Mutations in a minibinder designed against a long-chain acyl-CoA synthetase

The target is a long-chain acyl-CoA synthetase from Flavobacteriaceae, possibly just one domain of it.

Target sequence: MNSVTRLFDIPYYQLRTLPSDEAFTTKYDGKWISISTQTYIDRINTVSRGLLRLGVRKEDKIAVISSNNRTEWHILDMAILQIGAQNVPVYPTISLEDYEYIFNHAECKYCFVSDQQLFEKITSIREKLPLLEQIYTFDEVKNAQNWHILSELGADTSNQNEVEKT

Starting binder sequence: GREREIRRLAREFLRAINRSGQLKFDPEAEDLEVLAVYVRAFHPLAVIIVDGKMYNIMVDPKEDPEAFELLEKIRRAMQ

Predicted starting complex, target first:
Amino acid sequence: MNSVTRLFDIPYYQLRTLPSDEAFTTKYDGKWISISTQTYIDRINTVSRGLLRLGVRKEDKIAVISSNNRTEWHILDMAILQIGAQNVPVYPTISLEDYEYIFNHAECKYCFVSDQQLFEKITSIREKLPLLEQIYTFDEVKNAQNWHILSELGADTSNQNEVEKT
Amino acid sequence: GREREIRRLAREFLRAINRSGQLKFDPEAEDLEVLAVYVRAFHPLAVIIVDGKMYNIMVDPKEDPEAFELLEKIRRAMQ
């Protein structure tokens, strides 16, 4: 039995050793759509490169709050960990006072939320979150910055060596 | 033992995933190994090897409580 921890610390290990055409499967409009191991890793690396270009550095804290289990959460989680930053996963159902405490105690620099309702919640206490630099959304939300900007910033692979540093 | 129990639970988990339509597995595959189970912020993910291929399987507890319960049993058995 192989060491489980070591396999998860090296995302490219999956591609090199046990690739699959159905490495990650997501439900769209009632239908399951798969992506390959290569596509999964490419998206992780793209998001990591985008995070670096936003100024995320090792040990930075990023809050991630999702109303549902979805591919974006898992891609972002791996991308954050890959560059040595920290994912601060937060339940979508806690009080505003608890969000304030968590964000300030963990010193969260960025926040990703899945939808409009969560965006409105965090925005409503924004003045109490002095360390938070920006909120991004997975869904298309009017007047919010979508996390798609990370894919745009990360399309240029020139900083890939920075992603691979420990 | 512990590894035998994990494999037994993993076969049941694959059957649940088959029923959901997410993927189609042979639950009796000889090459079956659970590498990790993540339950971070209630967004469960299992990483499983089946027949020489590695899969990342999301489970939504509200949509598939049976698969989630099996995944939690696997996580506990792995600790």
């Amino acid at each position: 039995m192989n060491s489980v921890t070591r396999l998860f610390d090296i995302p490219y290990y999956q591609l090199r050793t046990l690739p699959s055409d159905e490495a990650f499967t997501t439900k769209y409009d009632g239908k399951w759509i798969s992506i390959s191991t290569q596509t999964y890793i490419d998206r992780i690396n793209t998001v990591s490169r985008g995070l670096l270009r936003l100024g995320v550095r090792k040990e930075d804290k990023i809050a991630v709050i999702s109303s549902n289990n979805r591919t974006e959460w898992h891609i972002l989680d791996m991308a954050i960990l890959q560059i040595g930053a920290q994912n601060v996963p937060v339940y979508p159902t806690i009080s505003l006072e608890d969000y304030e405490y968590i964000f300030n105690h963990a010193e969260c620099k960025y926040c990703f939320v899945s939808d409009q309702q969560l965006f409105e919640k965090i925005t409503s206490i924004r003045e109490k979150l002095p360390l938070l630099e920006q909120i991004y959304t997975f869904d298309e939300v009017k007047n919010a910055q979508n996390w798609h900007i990370l894919s745009e910033l990360g399309a240029d692979t020139s900083n890939q060596n920075e992603v691979e540093k420990t | 033992g512990r590894e035998r129990e994990i494999r037994r639970l993993a076969r049941e988990f694959l059957r649940a995933i088959n029923r959901s339509g997410q993927l189609k597995f042979d639950p009796e595959a000889e090459d079956l190994e659970v590498l990790a189970v993540y339950v971070r912020a209630f967004h469960p993910l299992a990483v499983i090897i089946v027949d020489g291929k590695m899969y990342n399987i999301m489970v939504d507890p509200k949509e598939d409580p049976e698969a989630f319960e099996l995944l939690e049993k696997i996580r506990r058995a792995m600790q």

All structures and binding effects described here, however plausible, are predictions rather than measurements.

1. The double mutation G21->P and K53->P sharply reduces predicted binding. Binder G21, in a loop, originally grazes target W32, while K53, in the third strand, rests against target S20. The mutant cannot be placed reliably on the target. Proline restricts the backbone and lacks an amide hydrogen, so it could distort either the loop or the strand.

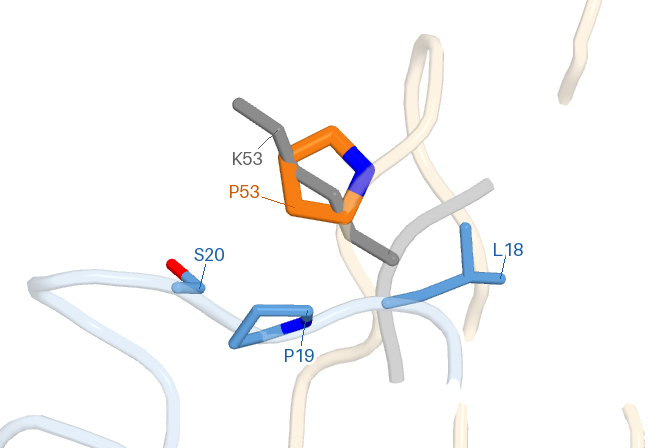
K53->P near target L18, P19 and S20, with the old side chain in gray, the new one in orange and target residues in blue. Throughout, dashed lines are the polar contacts of just the one model drawn; the text goes by what most predictions agree on, which may be fewer bonds.

2. Y55->R is predicted to be neutral, so the starting design stays. In the third strand, the tyrosine lies against target E22, and arginine forms a salt bridge with it instead. Binder M54 meanwhile loses its backbone hydrogen bond with target L18, which may offset any gain.

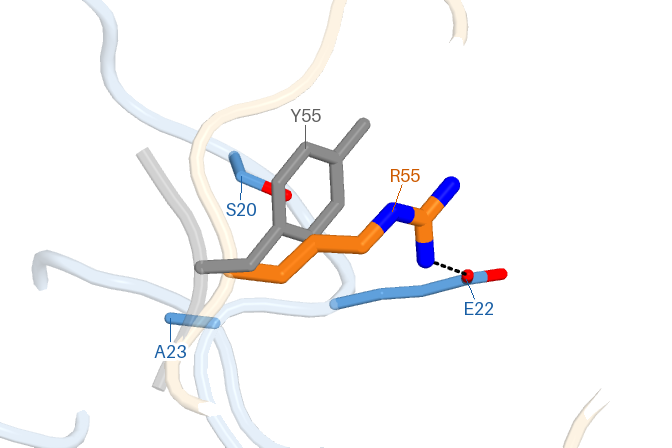
Y55->R beside target S20, E22 and A23.

3. The L45->S mutant underperforms badly in silico. This second-strand leucine sits against target F24 and H74, and without it no dependable binding mode emerges. Serine is probably too small and polar to cover those rings.

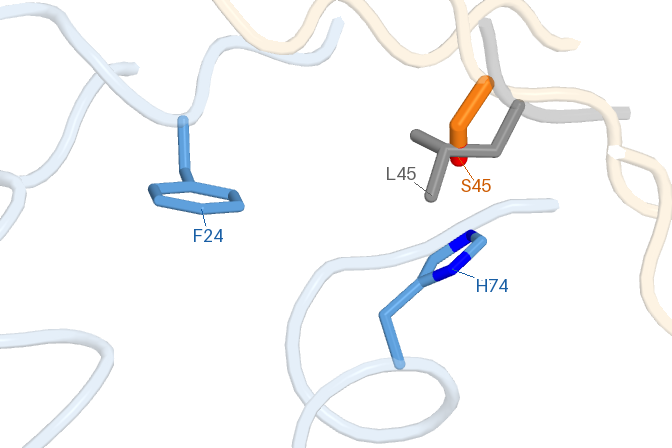
L45->S with target F24 and H74.

4. H43->A is predicted to be strongly deleterious. The histidine reaches from a binder loop to target S66, N69 and W73, whereas the mutant finds no convincing placement. A ring that can also hydrogen-bond plausibly suits this partly polar, partly aromatic site, which a methyl group cannot fill.

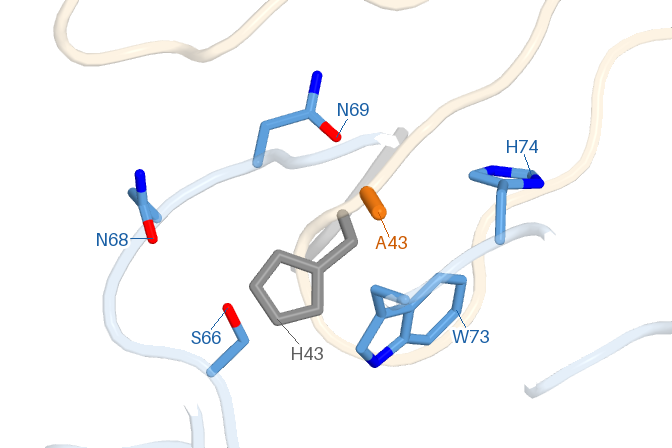
H43->A among target S66, N68, N69, W73 and H74.

5. With E3->K in the first helix and E33->R in the first strand, predicted binding is reduced. Neither position touches the target consistently before or after, and binder Y38 actually gains contact with target I10. The contacts do not explain the loss, though two charge reversals could disturb the binder's own electrostatics.

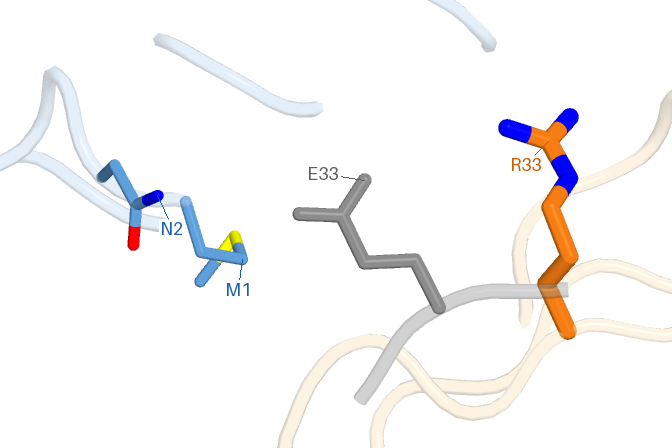
E33->R with target M1 and N2.

6. V34->E also underperforms in silico. Neither side chain at this first-strand position keeps contact with the target, yet the binder docks differently. Valine favors strands, and a charged replacement may unsettle the fold that presents the interface.

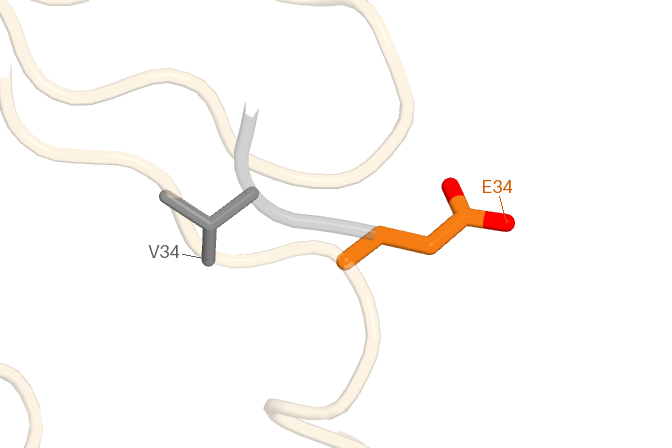
V34->E, with no target residue near enough to show.

7. Predicted binding improves with A29->S and M58->A, and this mutant becomes the best design so far. Binder loop position 29 stays off the interface. In the third strand, M58 contacts target F24, T26, N69, R70, T71 and H74, while A58 instead makes backbone hydrogen bonds to T25 and T26. A smaller side chain may let the backbones approach, although the two mutations are not tested separately.

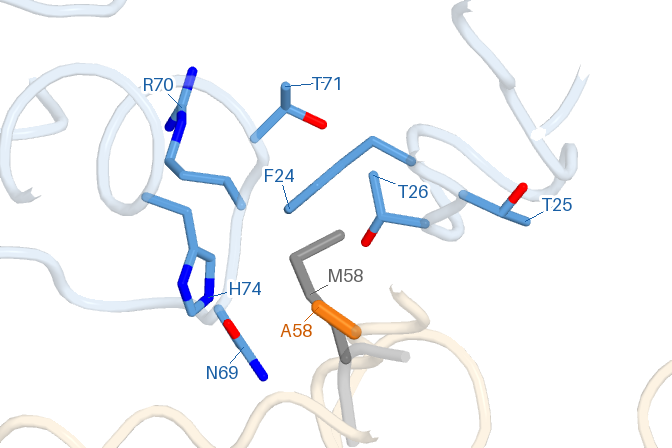
M58->A amid target F24, T25, T26, N69 and H74.

8. F25->L is predicted to be beneficial and is carried forward. Neither residue at this binder loop position holds a contact with the target. Elsewhere, binder L45 regains contact with target H74, lost in the previous mutant, while Q22 leaves target W32 and E63 nears the like-charged target D29. Any benefit is probably indirect, perhaps from repacking within the binder.

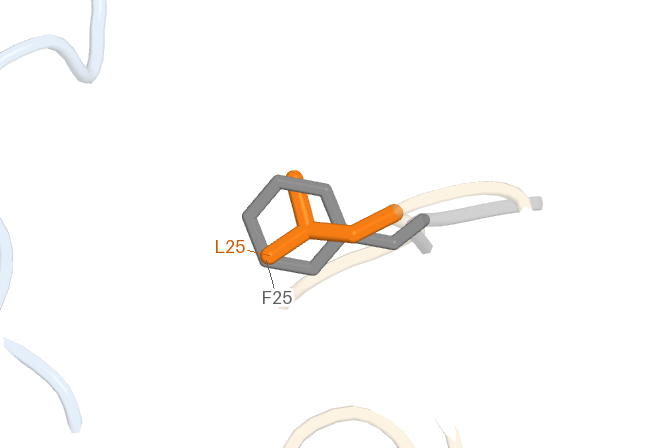
F25->L, with no target residue within drawing range.

9. The M54->W mutant underperforms the best design so far in silico. The third-strand methionine nestles against target Y13, Q14 and L18 and hydrogen-bonds to L18 backbone to backbone. Tryptophan still touches all three and reaches target M1, but the L18 bond gives way to one with Q14. Binder K53 also loses target S20, suggesting that the rigid ring displaces the strand.

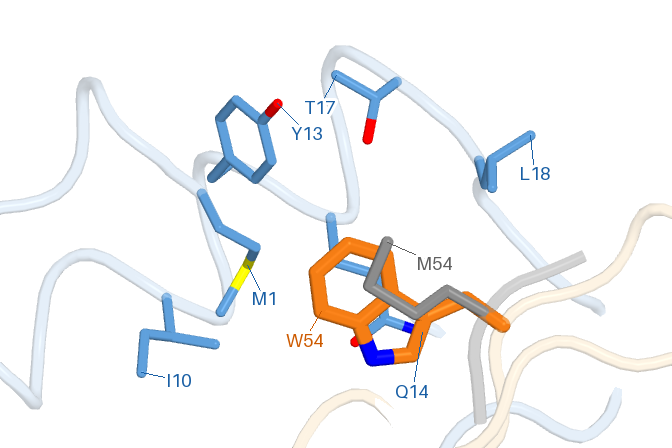
M54->W with target M1, Y13, Q14 and L18.

10. Together, P44->L and A58->Y greatly reduce predicted binding. The backbone of binder loop residue P44 hydrogen-bonds to target N69, a link that leucine loses. Y58 keeps the backbone bond with target T25 and reaches Y40 and H74, but gives up F24 and T26. Binder L45 loses both F24 and H74, so crowding by tyrosine, a loosened loop, or both may be responsible.

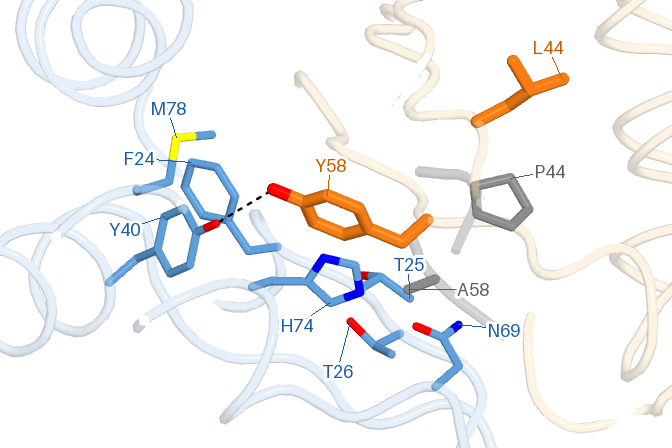
A58->Y and P44->L with target F24, T25, Y40, N69 and H74.

11. Combining Y55->D with A58->G is predicted to be highly deleterious. Beforehand, binder Y55 leans on target E22, and A58 touches target F24 while bonding to T25 and T26. Afterwards the model settles on no trustworthy complex. Aspartate could repel E22 and glycine could loosen the third strand, but their effects cannot be separated.

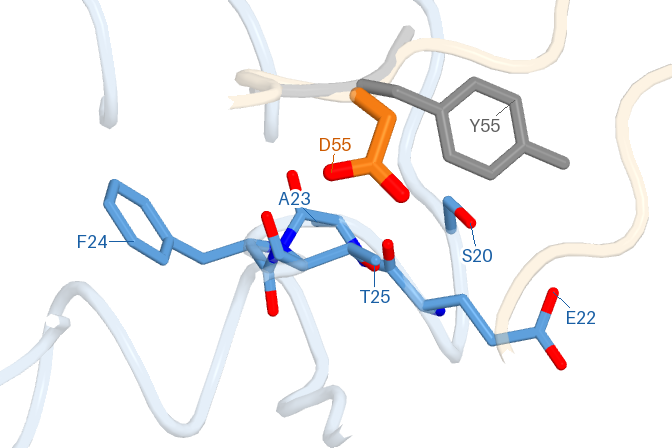
Y55->D, overlaid on the earlier design's pose, near target S20, E22 and A23.

12. Predicted binding is reduced by the loop mutations F42->I and E63->W. Binder F42 spans target P89, V90 and Y91, whereas isoleucine reaches only Y91. W63 lies along target K27, Y28 and D29, removing the like-charge pairing with D29 but also the glutamate's hydrogen bonds to the D29 and G30 backbone. Either the smaller nonpolar contact or the lost bonds could matter.

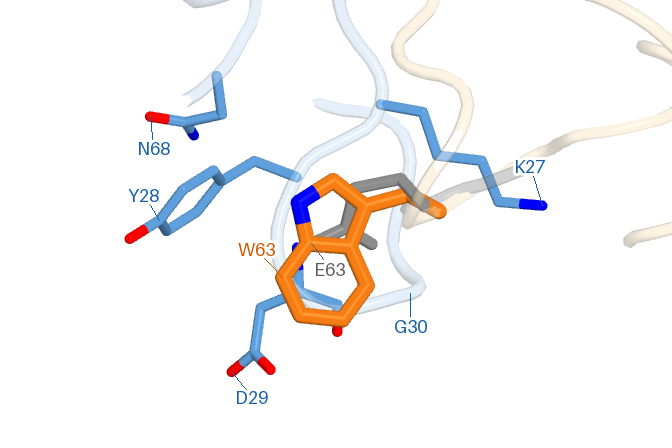
E63->W alongside target K27, Y28, D29 and G30.

13. I49->L is predicted to be deleterious. The second-strand isoleucine sits against target L18, which leucine only brushes. The two side chains are isomers, so shape or strand preference probably matters here as well as hydrophobicity.

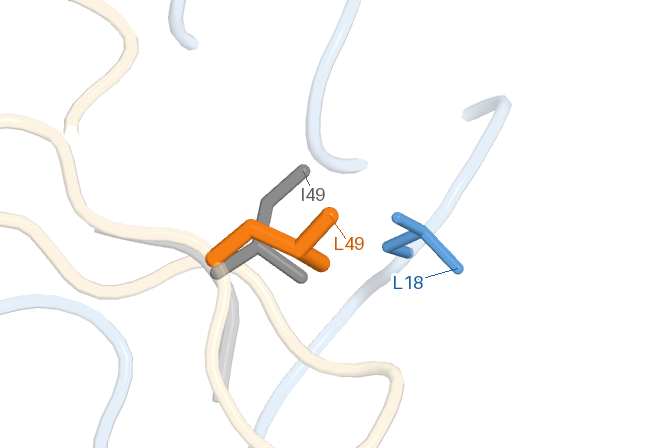
I49->L next to target L18.

14. D64->N outperforms the best design so far in silico and replaces it. The binder loop aspartate forms a salt bridge with target K27, while asparagine makes no lasting contact. Binder Q22 also shifts its hydrogen bond from the backbone of target W32 to that of T25. The cause of the gain is unclear, but binder E63 pairs with K27 in the new model, so a second acid may be unnecessary.

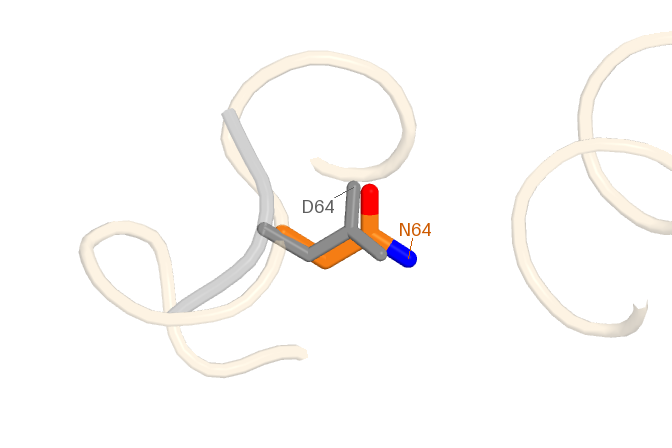
D64->N, with the old binder overlaid on the new pose and no target residue close enough to show.

15. Shortening Q22->N reduces predicted binding. From its binder loop, glutamine touches target T25 and W32 and hydrogen-bonds to the T25 backbone. Asparagine bonds to the W32 backbone instead, and neighboring binder L23 loses target E22 and T25. The extra methylene may give the reach that holds this loop in place.

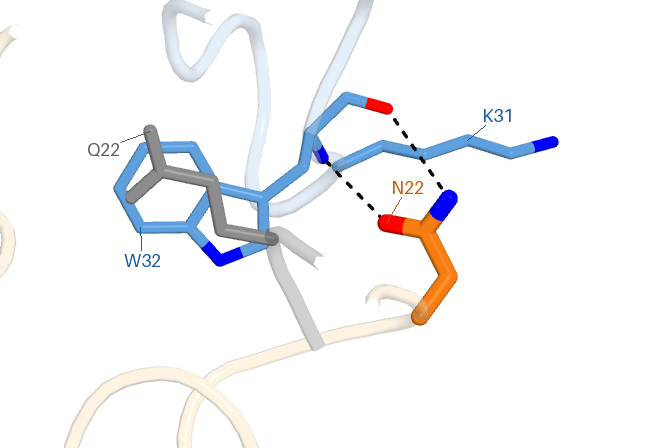
Q22->N near target K31 and W32, with the old binder overlaid on the new pose.

16. With R40->N, predicted binding is essentially unchanged, and the mutation is not kept. The binder loop arginine forms a salt bridge with target D77, while asparagine has no persistent partner. Binder F42 takes over contact with target P89 from A41. The salt bridge appears to add little, perhaps because water competes for both charges.

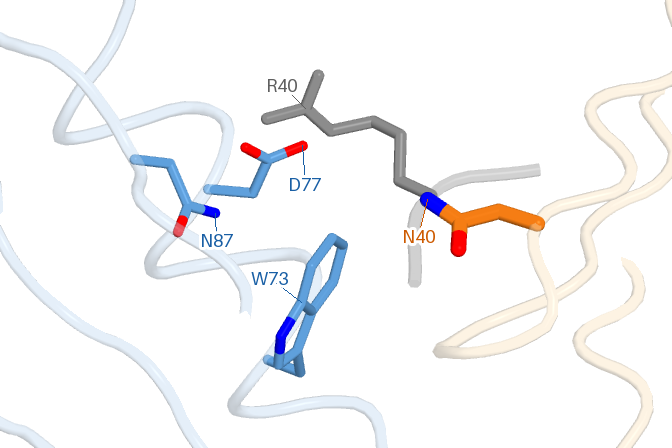
R40->N with target W73, D77 and N87.

The best design overall carries F25->L, A29->S, M58->A and D64->N. Its predicted binding is greatly improved over the start, and its interface is modelled with confidence.

Final binder sequence: GREREIRRLAREFLRAINRSGQLKLDPESEDLEVLAVYVRAFHPLAVIIVDGKMYNIAVDPKENPEAFELLEKIRRAMQ

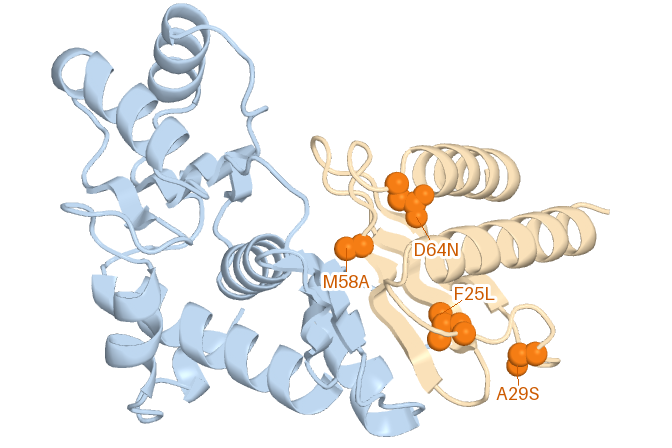
The whole final complex, with the target in pale blue, the binder in pale orange and side chains that differ from the start as orange spheres.

For this target, the predictions most clearly favor a nonpolar side chain like binder L45 over target F24 and H74, and a polar ring like H43 against target N69 and W73. Around target L18, they prefer branched I49 and flexible M54, while Q22 has the length to reach the target T25 backbone. Backbone hydrogen bonds also support the modelled interface, joining binder M54 and N56 to target L18 and A23, and binder P44 and V59 to target N69. Alanine at binder position 58 and phenylalanine at 42 look suitable, though that evidence comes only from double mutants.

The predictions give little reason to add salt bridges: gaining one at binder position 55 or losing one at 40 is neutral, and neutral asparagine is preferred at 64. They argue against shrinking H43 or L45, enlarging M54 or putting an acid at V34. More tentatively, they disfavor proline at binder positions 21 and 53, replacing P44, an acid facing target E22, and tyrosine or glycine at binder position 58.